A binder for this site on a TetR family transcriptional regulator from Actinomycetes faces a mixed surface. Leucines, alanines and aromatic rings lie among acidic and basic side chains, mostly on helices. The chemical problem is to cover the nonpolar groups without stripping water from charges that then find no partner. Every structure and binding effect described here is computed rather than measured.

Target sequence: MTTNEQPTPTTAADRPRSQGQGQGQGRGQGRGRKRSEDSRLSILAAAFELVAEVGYGSLTIEGIASRAGCGKQTIYRWWPSKAHVLLEALAVKGELYVTTEDRGSYEADLRAFLTDTFALASTPTIANILRVLMAEAQIDEEFGTLFRTEFLPRRRDALTLVLERARARGDLPPNPDPSTALDVVFGVLWYRLLAVRRPFTEELVGELVGMLTKGGE

Starting binder, a 70-residue minibinder: MRFEEFARREGYSEEEARRFLRAVRRNPKMRRLYLRWAEENGLDPEDVEVAKEFLMSELGRKLMILASPQ

Modelled complex:
């Protein structure tokens, strides 16, 4: 059961358990970790493909397993539900898609970050998943804890990198406080996703950049 | 670039492969997956034809689904 005994929880689960034949053993240990990561990636990609096709309500672990080419027990080893699978898939997608690249100034870095973040949030499938996962976070106490302590900070940490780089470069304005800047960005994101369902436009990006880079002009 | 299109592709141009290689250099998780795949297959990860082969692989197609906005 070497490939099956090392699942870890979703958003924090990035390595197998420490038992197994891998310690001091031959060439098989590299294959075991490769297969686990390939399976994990396959499951996350399958979940995105399938939810886009059938919607969240019709999405099943069995369907994800079939699409990914694995048994459902493999999925349950890492994730107790389809919500957990999608939470990790969305976390991975955010990390792969949203830039934190140094573009030479706070204004340029912030504009690029917001443009990517809002482009992702404007995608109908992604927007729907975000809404559903927020709803699940309110209903299921354990999932909600994971959502608030593991998922939400990942997005905030990415923007924090932009702010810290601006401070080091000397082009972070004294106001607003960095924690307030984070709250404004993610507050606007969630308000538009959940409450008013307004589009994330280039105008919004420009207004937020202006507010956060120029302060109280 | 619309990365979800990679799931349905039958081939990639040199320009598309070079664009992928640039994305790999900027994204540590994508880079680790690609470099590990290349190493395990005994392939030169800087070779454009190797990048094309990766993009057509099951792992490459799935990575592009996750890396796209869709």
């Amino acid at each position: 059961m070497t490939t099956n005994e090392q699942p870890t929880p979703t958003t924090a689960a990035d390595r197998p358990r420490s038992q197994g034949q891998g310690q001091g053993q031959g060439r098989g240990q590299g294959r075991g970790r490769k297969r686990s990561e390939d399976s994990r990636l396959s499951i996350l990609a399958a979940a995105f493909e399938l939810v886009a096709e059938v919607g969240y309500g019709s999405l099943t672990i069995e369907g994800i397993a079939s699409r990914a080419g694995c048994g459902k027990q493999t999925i349950y080893r890492w994730w107790p539900s389809k919500a957990h699978v999608l939470l990790e898939a969305l976390a991975v997608k955010g990390e792969l898609y949203v830039t934190t690249e140094d573009r030479g100034s706070y204004e340029a870095d912030l504009r690029a970050f917001l443009t990517d973040t809002f482009a992702l949030a404007s995608t109908p499938t992604i927007a729907n998943i975000l809404r559903v996962l927020m709803a699940e976070a309110q209903i299921d106490e354990e999932f909600g804890t994971l959502f608030r302590t593991e998922f939400l900070p990942r997005r905030r940490d990415a923007l924090t990198l932009v702010l810290e780089r601006a401070r080091a470069r000397g082009d972070l304005p004294p106001n607003p406080d960095p924690s307030t800047a984070l709250d404004v960005v993610f507050g606007v994101l969630w308000y538009r996703l959940l409450a008013v369902r307004r589009p994330f436009t280039e105008e919004l990006v420009g207004e937020l950049v202006g507010m956060l880079t120029k302060g109280g002009e | 670039m619309r990365f979800e299109e990679f799931a349905r592709r039958e081939g990639y141009s040199e320009e598309e492969a070079r664009r992928f290689l640039r994305a790999v250099r900027r994204n540590p998780k994508m880079r680790r997956l690609y470099l590990r795949w290349a190493e395990e297959n005994g392939l030169d990860p800087e070779d454009v034809e190797v990048a094309k082969e990766f993009l057509m692989s099951e792992l490459g197609r799935k990575l592009m689904i996750l890396a796209s906005p869709q």

Each design mutates the template, meaning the best binder so far, and is compared with it.

## Design 1: position 69

Against the target, the Pro69Asn variant is predicted to perform on par with the template. Pro69, in the binder's tail, rests on target Tyr97 and hydrogen-bonds through its backbone to Thr123. Asparagine keeps the Tyr97 contact, reaches Leu120, and hydrogen-bonds to Thr123 and the Ala119 backbone. These bonds may only repay the cost of taking the amide out of water. The template keeps proline.

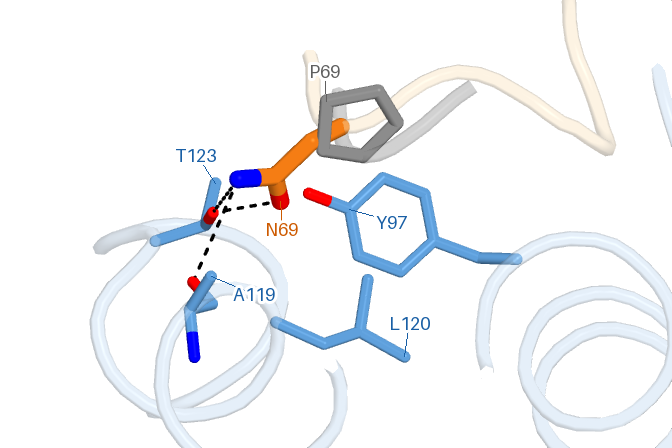
Pro69Asn, with the old side chain in gray, the new one in orange, and target Tyr97, Ala119, Leu120 and Thr123 in blue. Throughout, dashed lines are the polar contacts of just the one model drawn; the text counts only contacts that most of the models share.

## Design 2: positions 40 and 66

The complex with the binder bearing Glu40Ile/Leu66Tyr is likely far looser than with the template. Glu40 forms a salt bridge with target Lys34, which isoleucine cannot do, while Leu66 nestles against target Leu41, Leu44, Ala45 and Phe48. The variant has no reliable modelled placement, and either mutation could be responsible. Both are dropped.

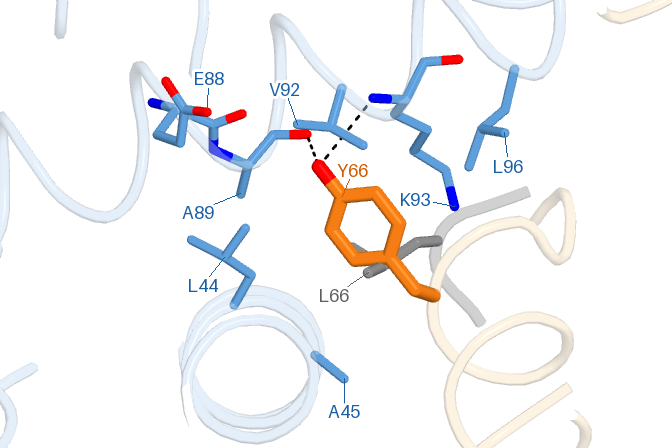
Leu66Tyr, shown with target residues including Leu44, Ala45, Val92 and Lys93.

## Design 3: positions 33 and 69

Carrying Leu33Lys/Pro69Glu, the binder is predicted to bind less well than the template. Lysine puts a charge where Leu33 touches target Leu41, and glutamate puts another where Pro69 meets Tyr97. Charges beside nonpolar groups can be costly, but the binding geometry is uncertain and the two effects cannot be separated. Neither is kept.

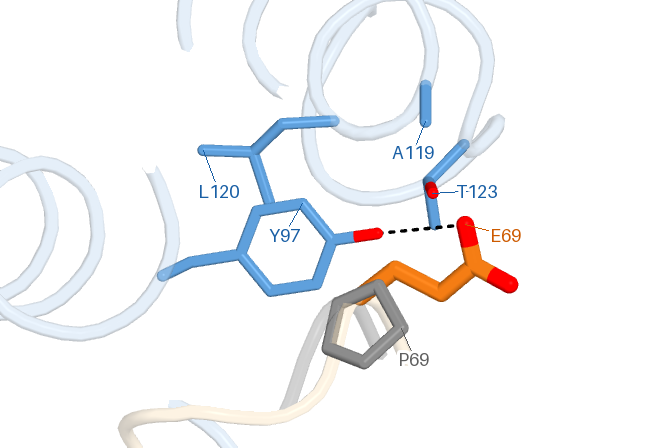
Pro69Glu beside target Tyr97, Ala119, Leu120 and Thr123.

## Design 4: position 66

Leu66Tyr on its own probably impairs binding severely. Besides filling a nonpolar patch, Leu66 hydrogen-bonds through its backbone to target Lys93. With tyrosine, no dependable complex emerges, perhaps because the rigid ring and its hydroxyl do not fit the space. This mutation alone could account for the result of Design 2, and leucine stays.

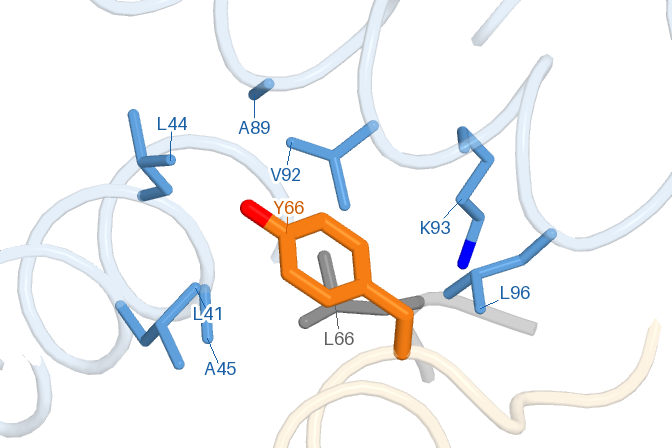
Leu66Tyr amid target residues including Leu41, Leu44, Ala45 and Lys93.

## Design 5: position 29

If Lys29Leu were made, binding would probably be improved. Lys29, in the binder's third helix, only grazes target Glu95 and Leu96. Leucine settles against Leu96, and the binder shifts on the target. Replacing a little-used charge with a side chain that covers a target leucine plausibly explains the gain. This design becomes the template.

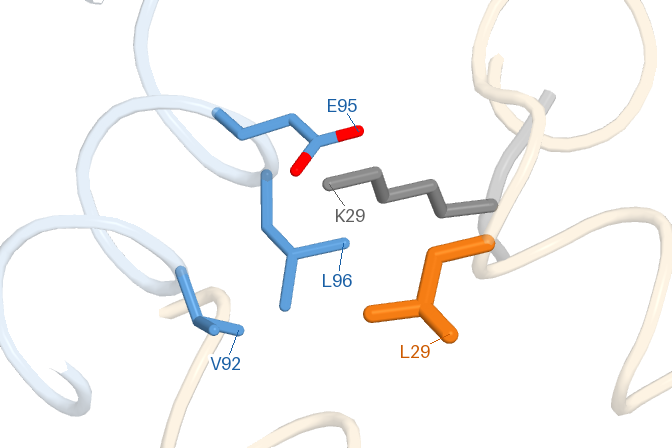
Lys29Leu next to target Val92, Glu95 and Leu96.

## Design 6: position 57

The Ser57Thr variant is predicted to perform far worse than the template. Ser57 lies in a binder loop and has no lasting contact with the target, yet the variant cannot be placed with confidence. Contacts do not explain this, though threonine's extra methyl group might disturb the turn into the fifth helix. Serine is retained.

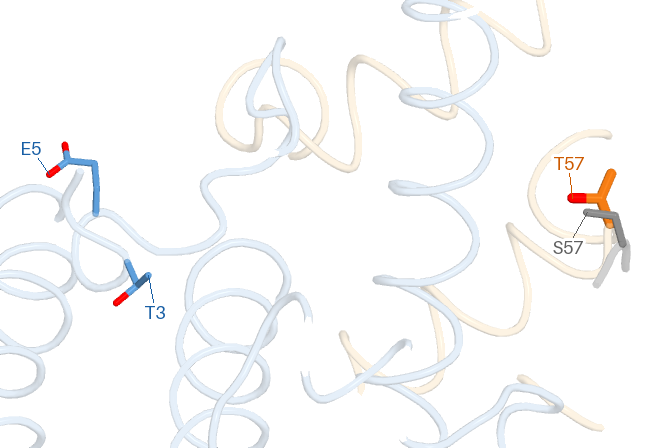
Ser57Thr, drawn with target Thr3 and Glu5.

## Design 7: positions 30 and 40

With Met30Val/Glu40Arg, the complex is likely much looser than with the template. The shorter valine almost loses Met30's contact with target Leu96. Arginine trades Glu40's contact with target Lys34 for a salt bridge to Asp38, and as the binder moves, its Leu63 meets target Leu41. These additions apparently fail to offset the losses, though neither mutation is isolated. The template is unchanged.

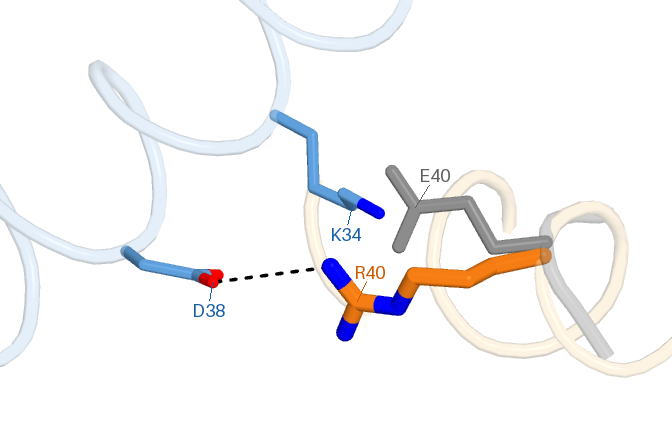
Glu40Arg with target Lys34 and Asp38, the old binder overlaid on the new pose.

## Design 8: position 66

Carrying Leu66Ala, the binder is expected to be greatly impaired in binding. Alanine keeps the backbone hydrogen bond to target Lys93 but gives up the packing on Leu41, Leu44, Ala45 and Phe48. The binder repositions, its Leu29 leaving target Leu96, and new contacts such as a salt bridge from binder Arg19 to target Glu101 do not compensate. Together with the tyrosine result, this suggests a pocket sized for leucine, which stays.

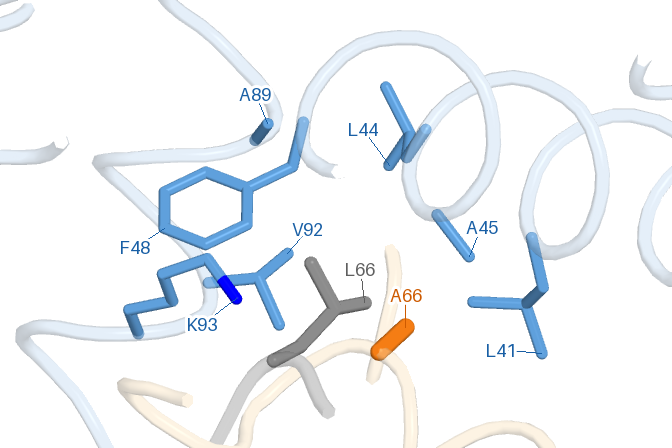
Leu66Ala among target residues including Leu41, Leu44, Ala45, Phe48 and Lys93.

## Design 9: positions 40 and 65

Glu40Arg/Ile65Thr probably weakens binding sharply. Arginine reverses the charge beside target Lys34. Threonine is smaller and more polar than Ile65, which lies against target Ala45 and Glu49 and hydrogen-bonds through its backbone to Lys93. Either change could hurt, and the model offers no trustworthy arrangement to inspect. Both are set aside.

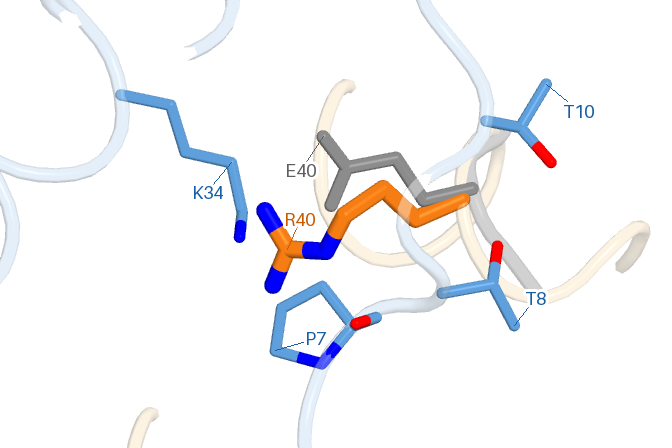
Glu40Arg laid onto the template's pose, with target Pro7, Thr8, Thr10 and Lys34.

## Design 10: positions 29 and 69

If Leu29Met/Pro69Tyr were made, binding would probably be badly compromised. A more flexible methionine replaces the leucine on target Leu96, and a bulky ring replaces the proline on Tyr97. The variant's position on the target is unresolved, so the cause remains open. Neither mutation goes forward.

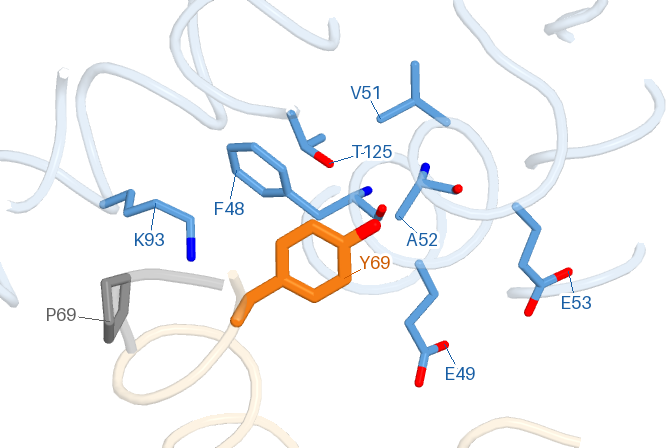
Pro69Tyr laid onto the template's pose, with target residues including Phe48, Glu49, Ala52 and Lys93.

## Design 11: position 7

Against the target, the Ala7Asn variant is predicted to do worse than the template. Neither residue at this site in the binder's first helix makes steady target contact. The binder shifts, with its Arg2 gaining target Tyr97 and its Leu66 leaving target Leu41. Asparagine suits helices less well than alanine, so the effect may be indirect. Alanine remains.

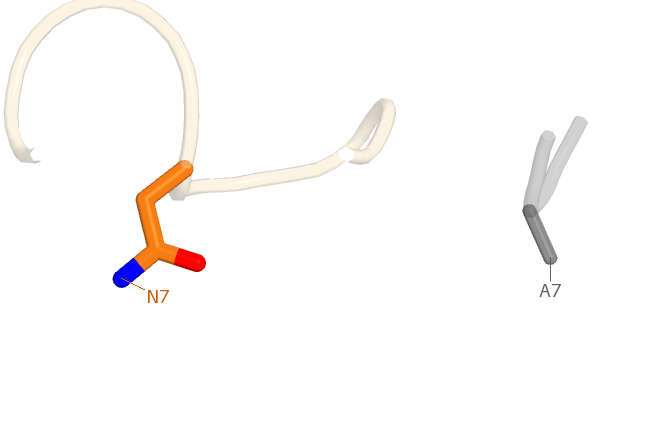
Ala7Asn, with the old binder overlaid on the new pose and no target residue near enough to draw.

## Design 12: position 27

The complex formed with Asn27Pro is likely far looser than the template's. Asn27, in the loop before the third helix, hydrogen-bonds to the backbone of target Glu95 and leans on Leu96. Proline cannot donate a hydrogen bond and restricts the loop, which may be why no convincing complex is found. The mutation is discarded.

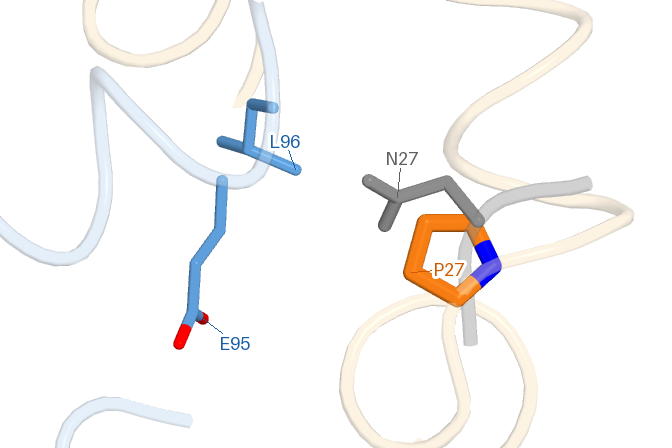
Asn27Pro beside target Glu95 and Leu96.

## Design 13: positions 28 and 62

Carrying Pro28Arg/Lys62Ala, the binder is predicted to be greatly improved in binding. Position 28, early in the third helix, has no steady target contact with either residue. Lys62 lies across target Leu41, Ser42 and Ala45 and hydrogen-bonds to Ser42, whereas alanine only brushes them. The binder resettles, bringing its Leu59 onto target Asp38 and taking its Leu66 off Leu41.

Removing a long, charged side chain may let the helices seat better, or replacing proline may relax the binder. Neither mutation is tested alone, so the credit belongs to the pair, and both enter the template.

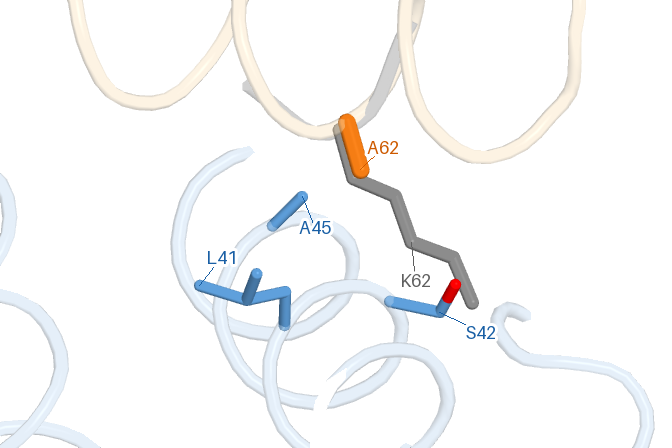
Lys62Ala with target Leu41, Ser42 and Ala45, the old binder overlaid on the new pose.

## Design 14: positions 27 and 62

Asn27Leu/Ala62Ser probably impairs binding. Leucine spreads over target Leu96, Tyr97, Val98 and Thr99 but forfeits Asn27's hydrogen bonds to the Glu95 and Leu96 backbone. Serine, like alanine, makes only glancing contact. Binder Arg26 also loses its salt bridge to target Glu101, and binder Leu66 leaves Val92. Lost hydrogen bonding at position 27 would fit the proline result too, although serine may contribute. The template stands.

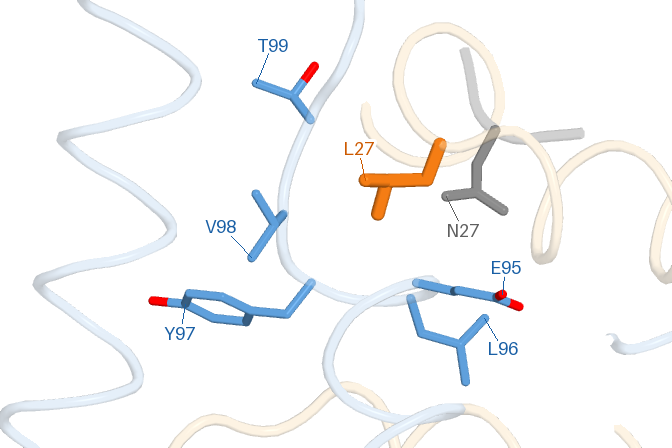
Asn27Leu along the target stretch from Glu95 to Thr99.

## Design 15: position 69

If Pro69Arg were made, binding would probably be about the same. Arginine extends proline's packing on target Tyr97 to Ala119, Leu120 and Thr123, but the backbone hydrogen bond to Thr123 disappears. In the shifted complex, binder Arg2 touches target Tyr97 and pairs with Asp116. As with asparagine, additional contacts at the tail bring no clear predicted benefit, so proline stays.

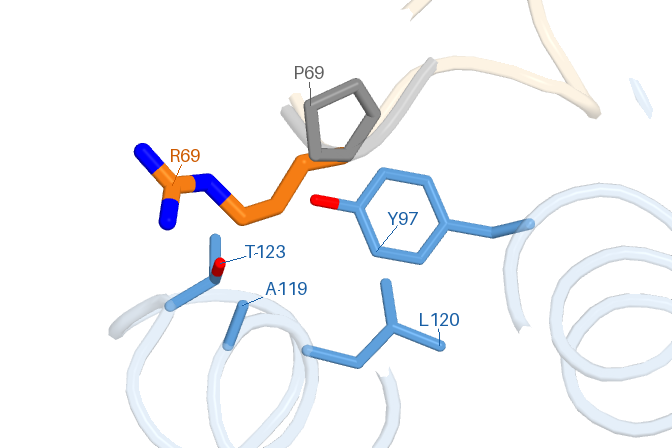
Pro69Arg against target Tyr97, Ala119, Leu120 and Thr123.

## Design 16: position 40

The Glu40Leu variant is predicted to perform worse than the template, in which Glu40 now forms a salt bridge with target Arg35. Leucine instead touches Lys34 and makes a backbone hydrogen bond to Arg31, while binder Leu59 gains target Leu41. This basic stretch seems to prefer an acidic partner, consistent with the paired designs carrying isoleucine or arginine here. Glutamate is kept.

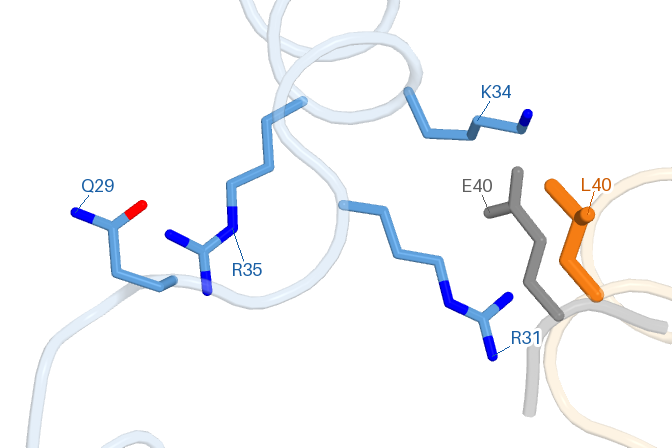
Glu40Leu near target Gln29, Arg31, Lys34 and Arg35.

## What the predictions favor

The best binder is Design 13, which carries Pro28Arg/Lys29Leu/Lys62Ala. It is predicted to bind far better than the starting binder, and its interface is modelled with confidence.

Final sequence: MRFEEFARREGYSEEEARRFLRAVRRNRLMRRLYLRWAEENGLDPEDVEVAKEFLMSELGRALMILASPQ

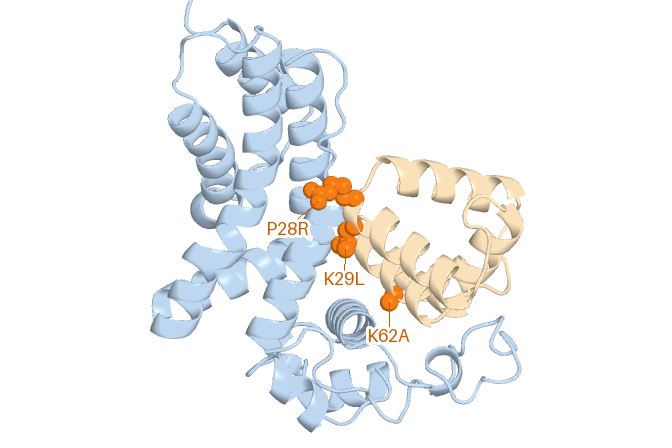
The final complex, with the target in pale blue, the binder in pale orange and the side chains that differ from the start as orange spheres.

The predictions favor two nonpolar anchors. Binder Leu66 sits against target Leu44, Ala45 and Val92, with Ile65 alongside, and both hydrogen-bond through their backbones to Lys93. Target Leu96 is covered by binder Leu29, Met30, Leu63 and Ala67, with leucine preferred to lysine at position 29.

Around these anchors, the models favor matched polar partners: binder Asn27 for the backbone of target Glu95 and Leu96, and Glu40 for the basic Lys34 and Arg35 loop. Binder Arg26, Arg32, Arg36 and Glu58 form further salt bridges that are not tested by mutation. A small alanine at position 62 is favored together with arginine at 28, while position 69 accepts asparagine or arginine without predicted gain.

The changes to avoid are tyrosine or alanine at position 66, proline at 27 and loss of the acid at 40. Even residues away from the interface need care, since Ser57Thr and Ala7Asn are both predicted to weaken binding.